Side-chain edits in a nanobody against a RelE/ParE family toxin

The target was a bacterial type II toxin-antitoxin system RelE/ParE family toxin.

Target sequence: MTYSLRIKASAARELARVDKSQKMRLVLAVDRLTENPHRGQQLKGELTGLRRIRVGDYRVIYEIDAGRLVVLVIRVGHRREIYRR

Starting nanobody, numbered sequentially along the chain: EVQLVESGGGVVQPGRSLRLSCAASGFTISSYVMHWVRQAPGKGLEWIGYISTDGSTSYNPSLKSLVTISRDDSTNTLYLQMNSLRAEDTAIYYCAKSYGLHLITEDPGLLEYWGKGTLVTVSS

Co-folded model of the target and the binder:
């Protein structure tokens, strides 16, 4: 059973601004979430219900809709910046 | 070397149909999400639609009744069928390859390779 992979428009803009080599790493890591979306760390506080994976110095925040089999990428950014609004 | 070469553009009269082709080399088009995008003179990019790896398609709602995207895996060729053309459909038409295998997005910054485009002019 395979999840579909979607991305919020704001997260797509964030990802598009990343340097090409890191962009490729991030896209590959995000693609792999379709096979095991629960491998990311669950988040707490204001981000409760979301998950995070690490890709080098970058972080991808996403949510899982298990009922629809959808992974939605919410945010992409450098570890120093991603938790700032 | 990845290449995308669009063809089939030209001058057509309003109300006519036109099929554009995009010949791909250096990769297998069925392994990626493939897109069509256009740019009218003096305007920004307008996303037309995609075809995903499983063959499912989705279109810009404003163009949905006018366009169909298909591909022929045996010739590694992407197609855009356009019907009932109007002057407002005059544009350069591009095909584009996404970065990812599954990631679906309209953002042009996540389209890795672009063709040079083919010009369609709809004029009486």
């Amino acid at each position: 059973m395979t999840y579909s992979l979607r991305i919020k428009a704001s997260a797509a803009r964030e990802l598009a601004r990343v340097d090409k080599s890191q962009k490729m790493r991030l896209v590959l890591a995000v693609d792999r979430l379709t096979e095991n979306p629960h491998r990311g760390q669950q988040l707490k506080g204001e981000l409760t219900g979301l998950r995070r994976i690490r890709v080098g110095d970058y972080r991808v925040i996403y949510e899982i809709d298990a009922g629809r089999l959808v992974v939605l990428v919410i945010r992409v950014g450098h570890r120093r910046e991603i938790y700032r609004r | 070397e990845v290449q995308l070469v669009e063809s089939g553009g030209g001058v057509v009269q309003p109300g006519r149909s036109l099929r554009l082709s995009c010949a791909a080399s250096g990769f297998t088009i069925s392994s990626y999400v493939m897109h069509w995008v256009r740019q009218a003179p003096g305007k920004g990019l307008e996303w037309i639609g995609y075809i995903s790896t499983d063959g499912s398609t989705s279109y810009n709602p404003s163009l949905k009744s006018l366009v169909t995207i298909s591909r022929d895996d045996s010739t590694n060729t992407l197609y855009l069928q356009m019907n009932s053309l109007r002057a407002e459909d005059t544009a350069i038409y591009y095909c584009a390859k996404s970065y990812g295998l599954h990631l679906i997005t309209e953002d042009p910054g996540l389209l890795e390779y672009w063709g040079k485009g083919t010009l369609v002019t709809v004029s009486s």

All structures and binding effects here were predicted by computation, and none was measured.

The first mutant was L101N/L110I, in the binder's CDR3 loop. L101 had made a backbone hydrogen bond to target D31, and L110 had rested against the target's helical residues A12, L15, A16 and K23. The mutant was predicted to bind far less tightly than the start, which remained the working design. No reliable bound arrangement emerged. Isoleucine branches closer to the backbone than leucine and may have fitted the helical surface poorly, but the asparagine could also have contributed.

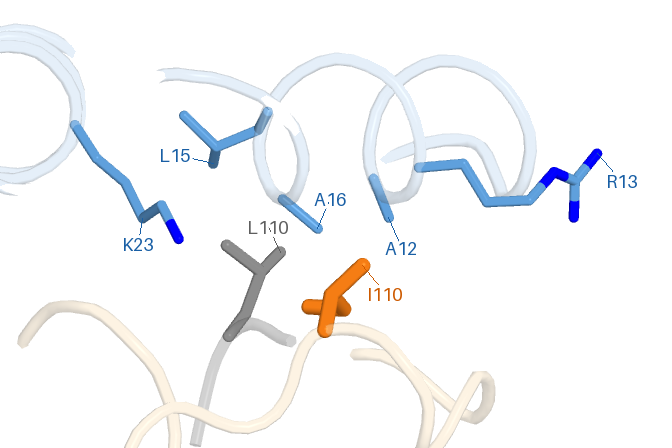
L110I beside target A12, L15, A16 and K23, with the old side chain gray, the new one orange and target residues blue. The close-ups each come from a single predicted structure, whose polar contacts are dashed; a bond that most other predictions lack is treated as absent in the text.

L101H/L110W replaced the same leucines, one bonded to target D31 and the other seated by target L15 and A16, with aromatic residues. Its computed effect was to reduce binding greatly. The binder could not be placed with confidence. Tryptophan may have been too bulky for the leucine's site, although position 101 had again changed alongside it.

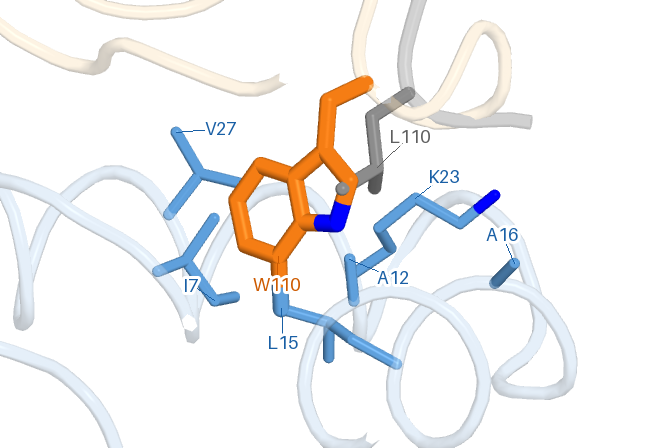
L110W with target I7, A12, L15, A16, K23 and V27.

I104R/T105E put charges at neighboring CDR3 positions. I104 had brushed the target strand at L5, R6 and I7, and T105 had grazed target I7 and A12. The predicted verdict was a large loss, with no dependable picture of the new contacts. Charged groups are costly to strip of water beside nonpolar residues, and the arginine may also have been repelled by target R6.

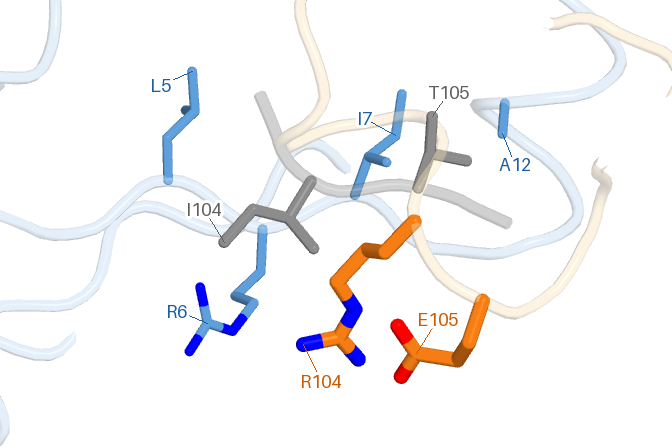
I104R/T105E laid onto the working design's pose, near target L5, R6, I7 and A12.

In G100E/E112Q, the edited CDR3 residues had made only light contact, G100 with target V27 and D31 and E112 with target M24. Binding was expected to fall sharply, and the modelled complex was too uncertain to read. Glycine has no side chain, so a glutamate plausibly crowded the target helix while bringing negative charge toward D31. This pair could not separate that effect from the loss of charge at 112.

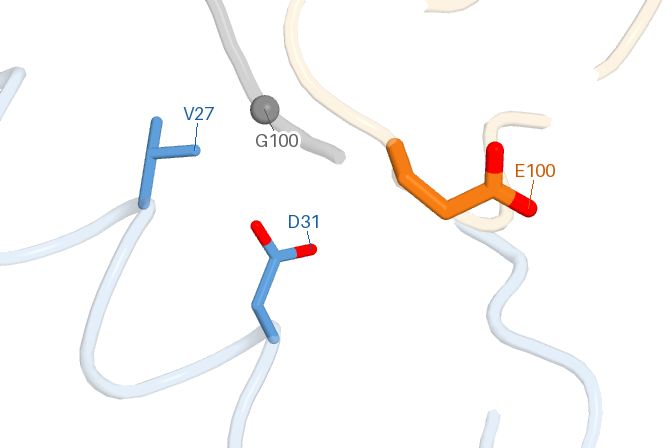
G100E superimposed on the working design's pose, beside target V27 and D31.

Y99S/D107L changed binder Y99, which had lain against target K23, M24 and V27, and binder D107, which had contacted target A12. In the prediction, this mutant seemed to bind far less strongly than the working design. It had no well-defined position on the target. Serine cannot cover a helix face as a tyrosine ring does, which offered one explanation, and removal of the aspartate offered another.

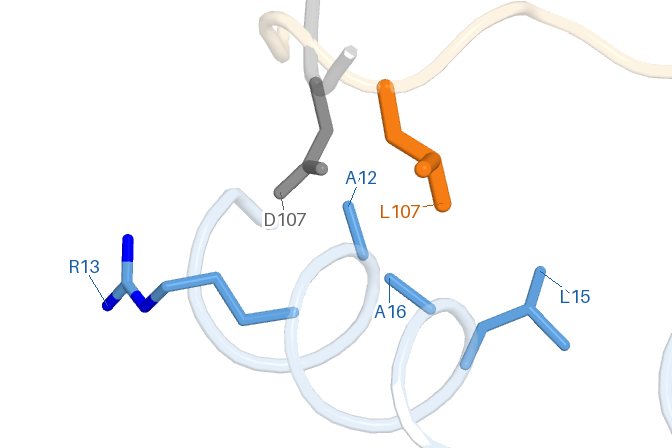
D107L with target A12, R13, L15 and A16.

I104L was a single edit of the isoleucine that had lightly touched target L5, R6 and I7. Taken alone, it was predicted to tighten binding, and the mutant became the working design. L104 formed a backbone-to-backbone hydrogen bond with target L5 and packed against R6. Moving the side-chain branch one carbon outward probably let the loop approach the target strand closely enough to pair with it. A side chain can thus matter through what it allows the backbone to do.

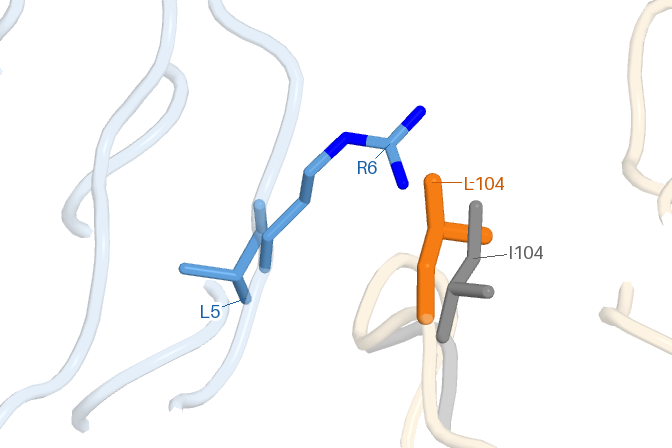
I104L beside target L5 and R6.

With L104 carried forward, G100K/D107W enlarged the glycine that had skimmed target V27 and D31 and the aspartate that had met target A12. The modelled effect was a steep reduction in binding, and no trustworthy contacts could be assigned. Lysine might in principle pair with target D31, so losses with either charge at 100 suggested a problem of space or loop shape. The tryptophan, however, could have been disruptive by itself.

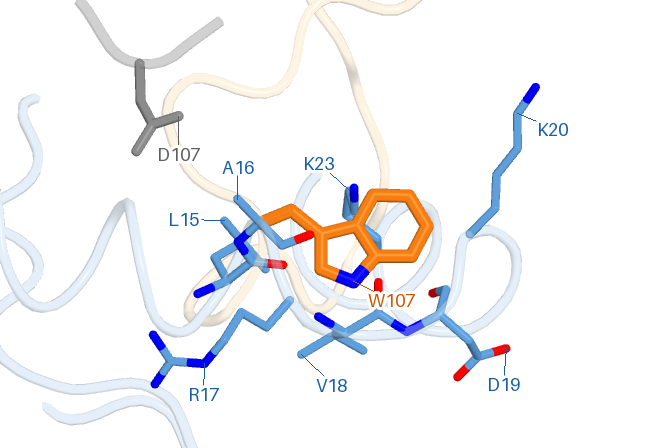
D107W laid onto the working design's pose, with target L15, A16, R17, V18, D19, K20 and K23.

Y99V/G100R/D107L altered the tyrosine on target K23, M24 and V27, the glycine near target V27 and D31, and the aspartate on target A12. The computed verdict was a heavy loss. The binder's placement was unresolved, and no single edit could be blamed. Less aromatic surface, crowding at 100 and a missing carboxylate were all plausible causes.

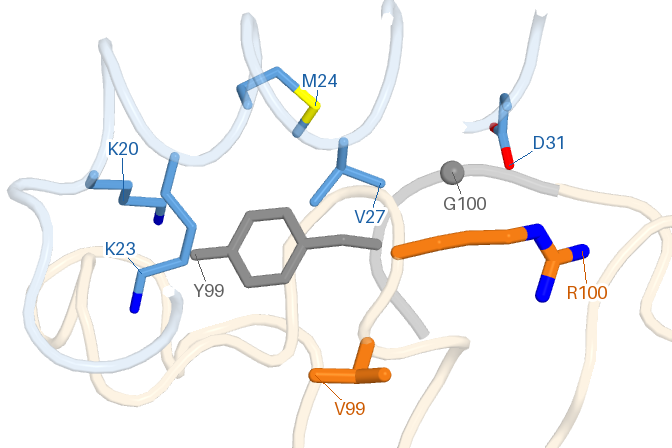
Y99V/G100R overlaid on the working design's pose, with target K20, K23, M24, V27 and D31.

D107M changed only the binder aspartate that had rested on target A12. Binding was expected to fall a long way, and no convincing complex was obtained. The modest contact with alanine did not explain so large an effect. Aspartate's short, charged side chain often stabilizes turns, so it may have held CDR3 in shape. That would also fit the losses in the mutants carrying leucine or tryptophan here.

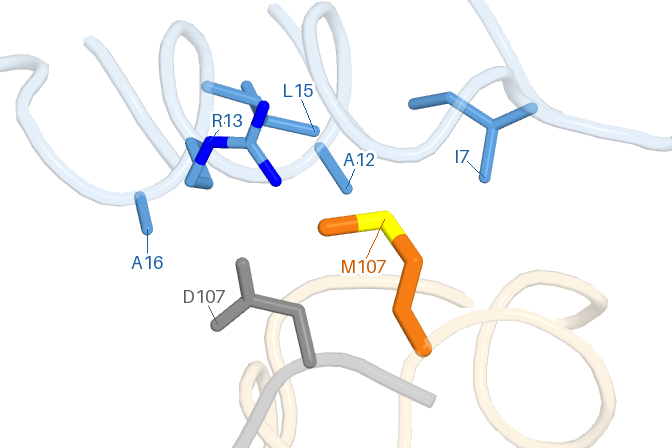
D107M with target I7, A12, R13, L15 and A16.

Y99I/L103M kept both positions hydrophobic. Y99 had covered target K23, M24 and V27, while L103 had packed against L5 and I7 of the target strand. The pair was predicted to impair binding severely, leaving the new contacts unknown. Hydrophobic character alone was apparently insufficient: the flat ring at 99, the branched leucine at 103, or both may have supplied a shape that the replacements lacked.

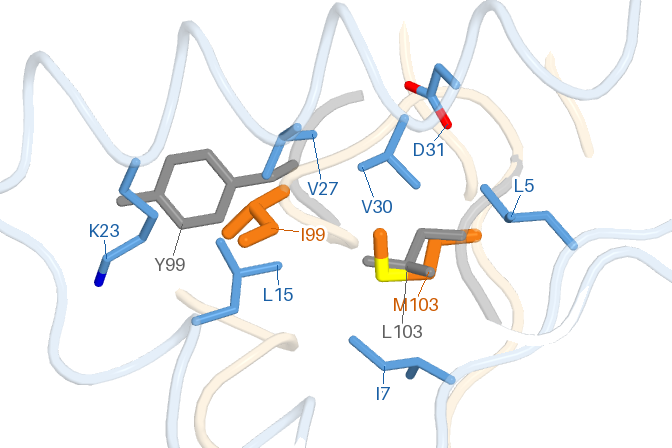
Y99I/L103M with target L5, I7, L15, K23, V27, V30 and D31.

I29F/L101K/H102R combined a CDR1 edit with two in CDR3. Binder I29 had no persistent target contact, L101 and H102 had made backbone hydrogen bonds to target D31, and H102 had also leaned on target L5, D31 and T34. As modelled, the mutant seemed to bind more strongly, and it became the working design.

K101 and R102 kept the backbone bonds, and R102 still touched target L5 and D31 while now hydrogen bonding to T34. F29 had no steady contact either. Elsewhere, binder Y99 gained packing against target K20, and binder L104 lost its packing against target R6. Positive charge near the acidic D31 may have helped, though no salt bridge appeared and the three edits could not be credited separately.

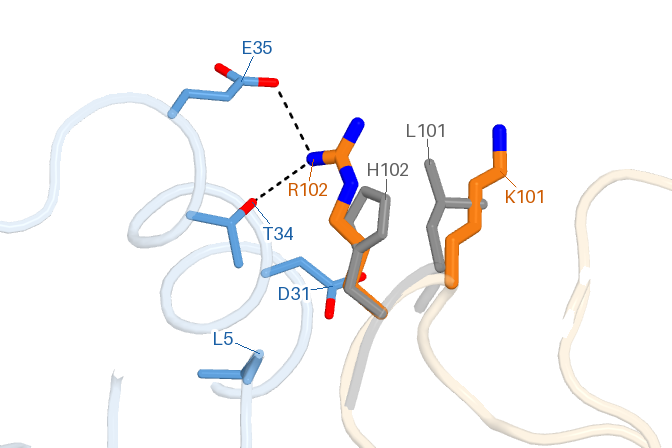
L101K/H102R beside target L5, D31, T34 and E35.

G100E was then made by itself, at the glycine that had only grazed target V27 and D31. This mutant was predicted to bind far less tightly than the working design, with no reliable bound geometry. Here the loss belonged to position 100 alone. Since lysine and arginine had also accompanied large losses, the simplest inference was that a long side chain did not fit against the helix, or that the loop needed glycine's backbone freedom.

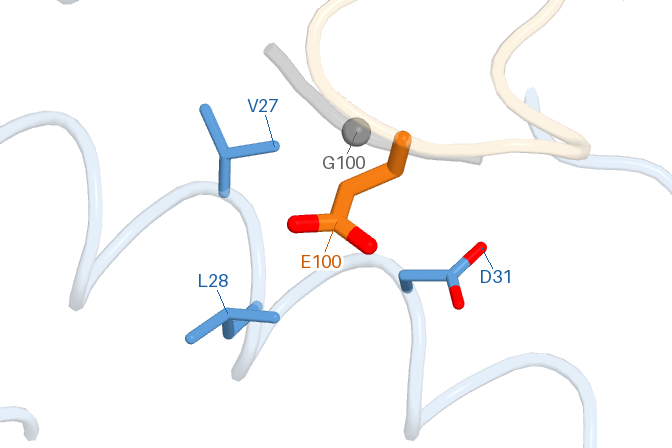
G100E with target V27, L28 and D31.

F29I/R102Q restored isoleucine at the noncontacting CDR1 position and replaced the arginine that had touched target L5 and D31 and hydrogen bonded to T34. Its computed effect was to improve binding, and both edits entered the working design. Q102 kept the backbone bond to target D31 and packed against L5, D31 and T34, without the hydrogen bond to T34. I29 again made no lasting contact. Neither that hydrogen bond nor a positive charge at 102 therefore seemed essential. A shorter side chain may have sat better there, although an indirect effect from position 29 remained possible.

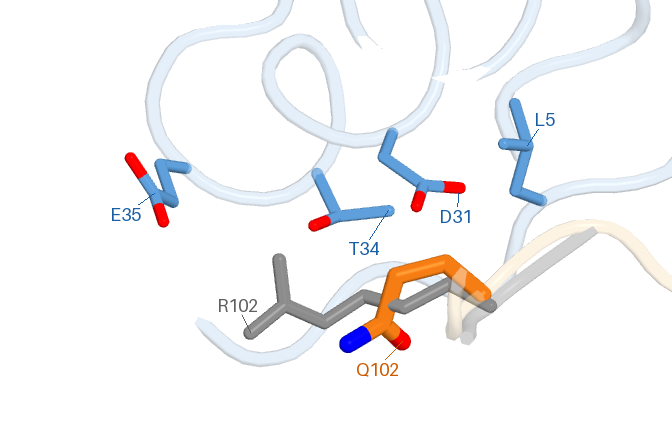
R102Q with target L5, D31, T34 and E35.

S98P/Q102L changed a CDR3 serine with no stable target contact and the glutamine lying against target L5, D31 and T34. The predicted verdict was a gain, and this mutant became the working design. L102 retained the backbone bond to target D31 and the packing against D31 and T34. It gave up contact with target L5, against which binder L104 now packed. P98 did not steadily engage the target. Proline may have stiffened the base of the loop, or leucine may have settled more readily against the helix, but their contributions were not separated.

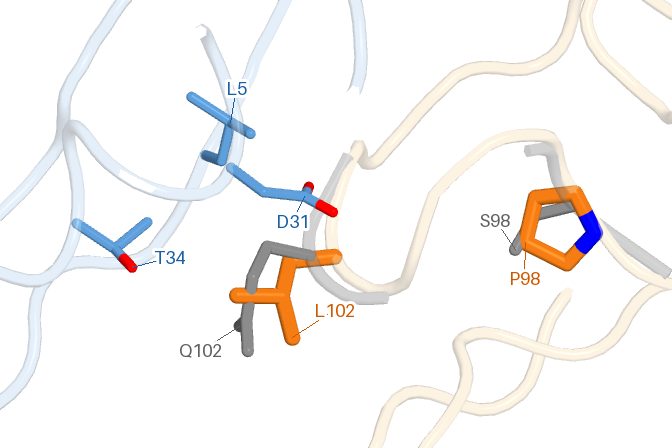
S98P/Q102L with target L5, D31 and T34.

L110I/E112K altered the leucine seated on target A12, L15 and A16 and reversed the charge of the glutamate that had brushed target M24. Binding was expected to drop steeply, and the binder could not be positioned reliably. Every mutant replacing L110 had fared badly, which suggested that leucine's shape mattered, though each carried a second edit. Here the new lysine might also have been repelled by target K20 and K23.

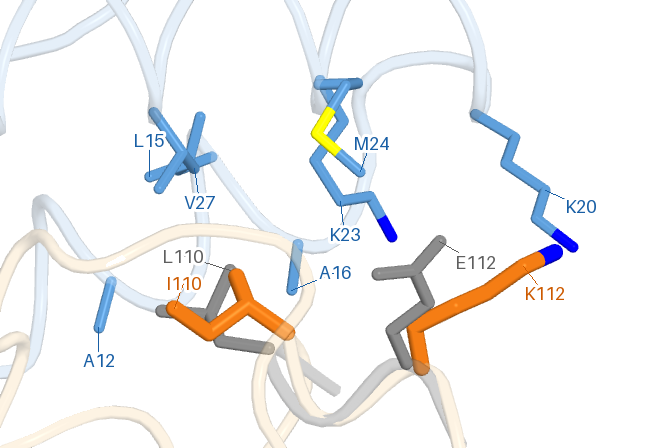
L110I/E112K laid onto the working design's pose, with target A12, L15, A16, K20, K23, M24 and V27.

Y99L/T105V replaced the tyrosine spanning target K20, K23, M24 and V27 and the threonine in light contact with target I7 and A12. In the prediction, the mutant seemed to bind far more weakly, and the working design was kept. Its contacts could not be established. Valine is close to threonine in shape, so the lost ring was the likelier cause, consistent with the mutants carrying serine, valine or isoleucine at 99. A role for the threonine hydroxyl was not excluded.

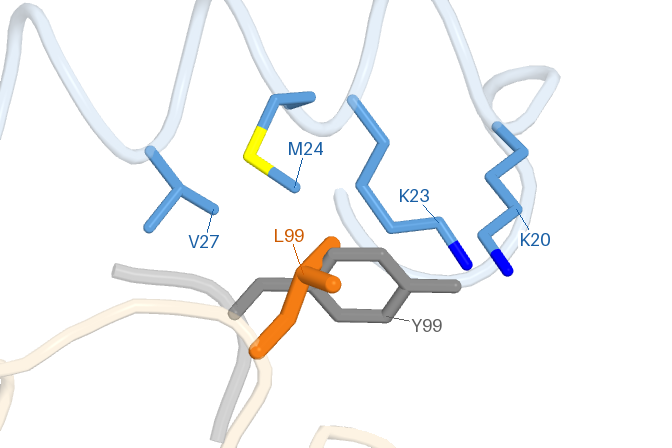
Y99L with target K20, K23, M24 and V27.

The best design overall carried S98P/L101K/H102L/I104L. It was predicted to bind far better than the start, with a confidently modelled interface.

Final sequence: EVQLVESGGGVVQPGRSLRLSCAASGFTISSYVMHWVRQAPGKGLEWIGYISTDGSTSYNPSLKSLVTISRDDSTNTLYLQMNSLRAEDTAIYYCAKPYGKLLLTEDPGLLEYWGKGTLVTVSS

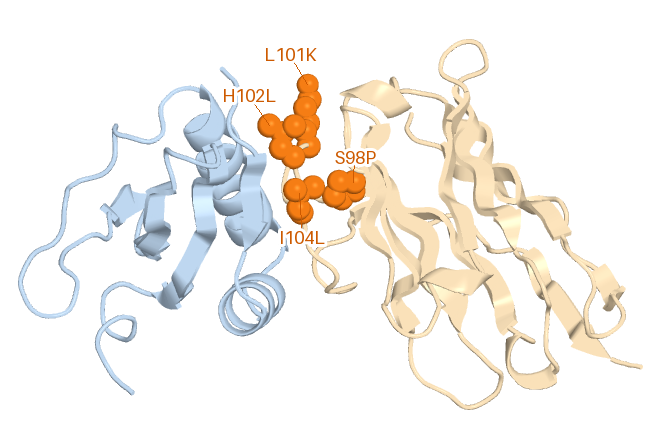
The whole final complex, with the target pale blue, the binder pale orange and the side chains that differ from the start as orange spheres.

Against this target, the predictions favored a CDR3 that joined hydrophobic packing to backbone hydrogen bonds. On the target strand they favored leucines, with binder L103 against L5 and I7, and binder L104 against L5 and R6 while pairing with the L5 backbone. On the helical surface they favored aromatic Y99 across target K20, K23, M24 and V27, and L110 on target A12, L15 and A16, although Y99, L103 and L110 were never edited alone. Backbone hydrogen bonds tied binder K101 and L102 to target D31, and binder G109 to target K23. Position 102 accepted varied side chains, and the best combination had leucine there with K101 and P98.

The predictions also favored keeping glycine at 100 and aspartate at 107, where single edits caused large losses despite modest contacts. They disfavored long charged side chains at 100 and hydrophobic ones at 107 and, on the evidence of combined edits, loss of the ring at 99, a different shape at 110, and charges at 104 and 105.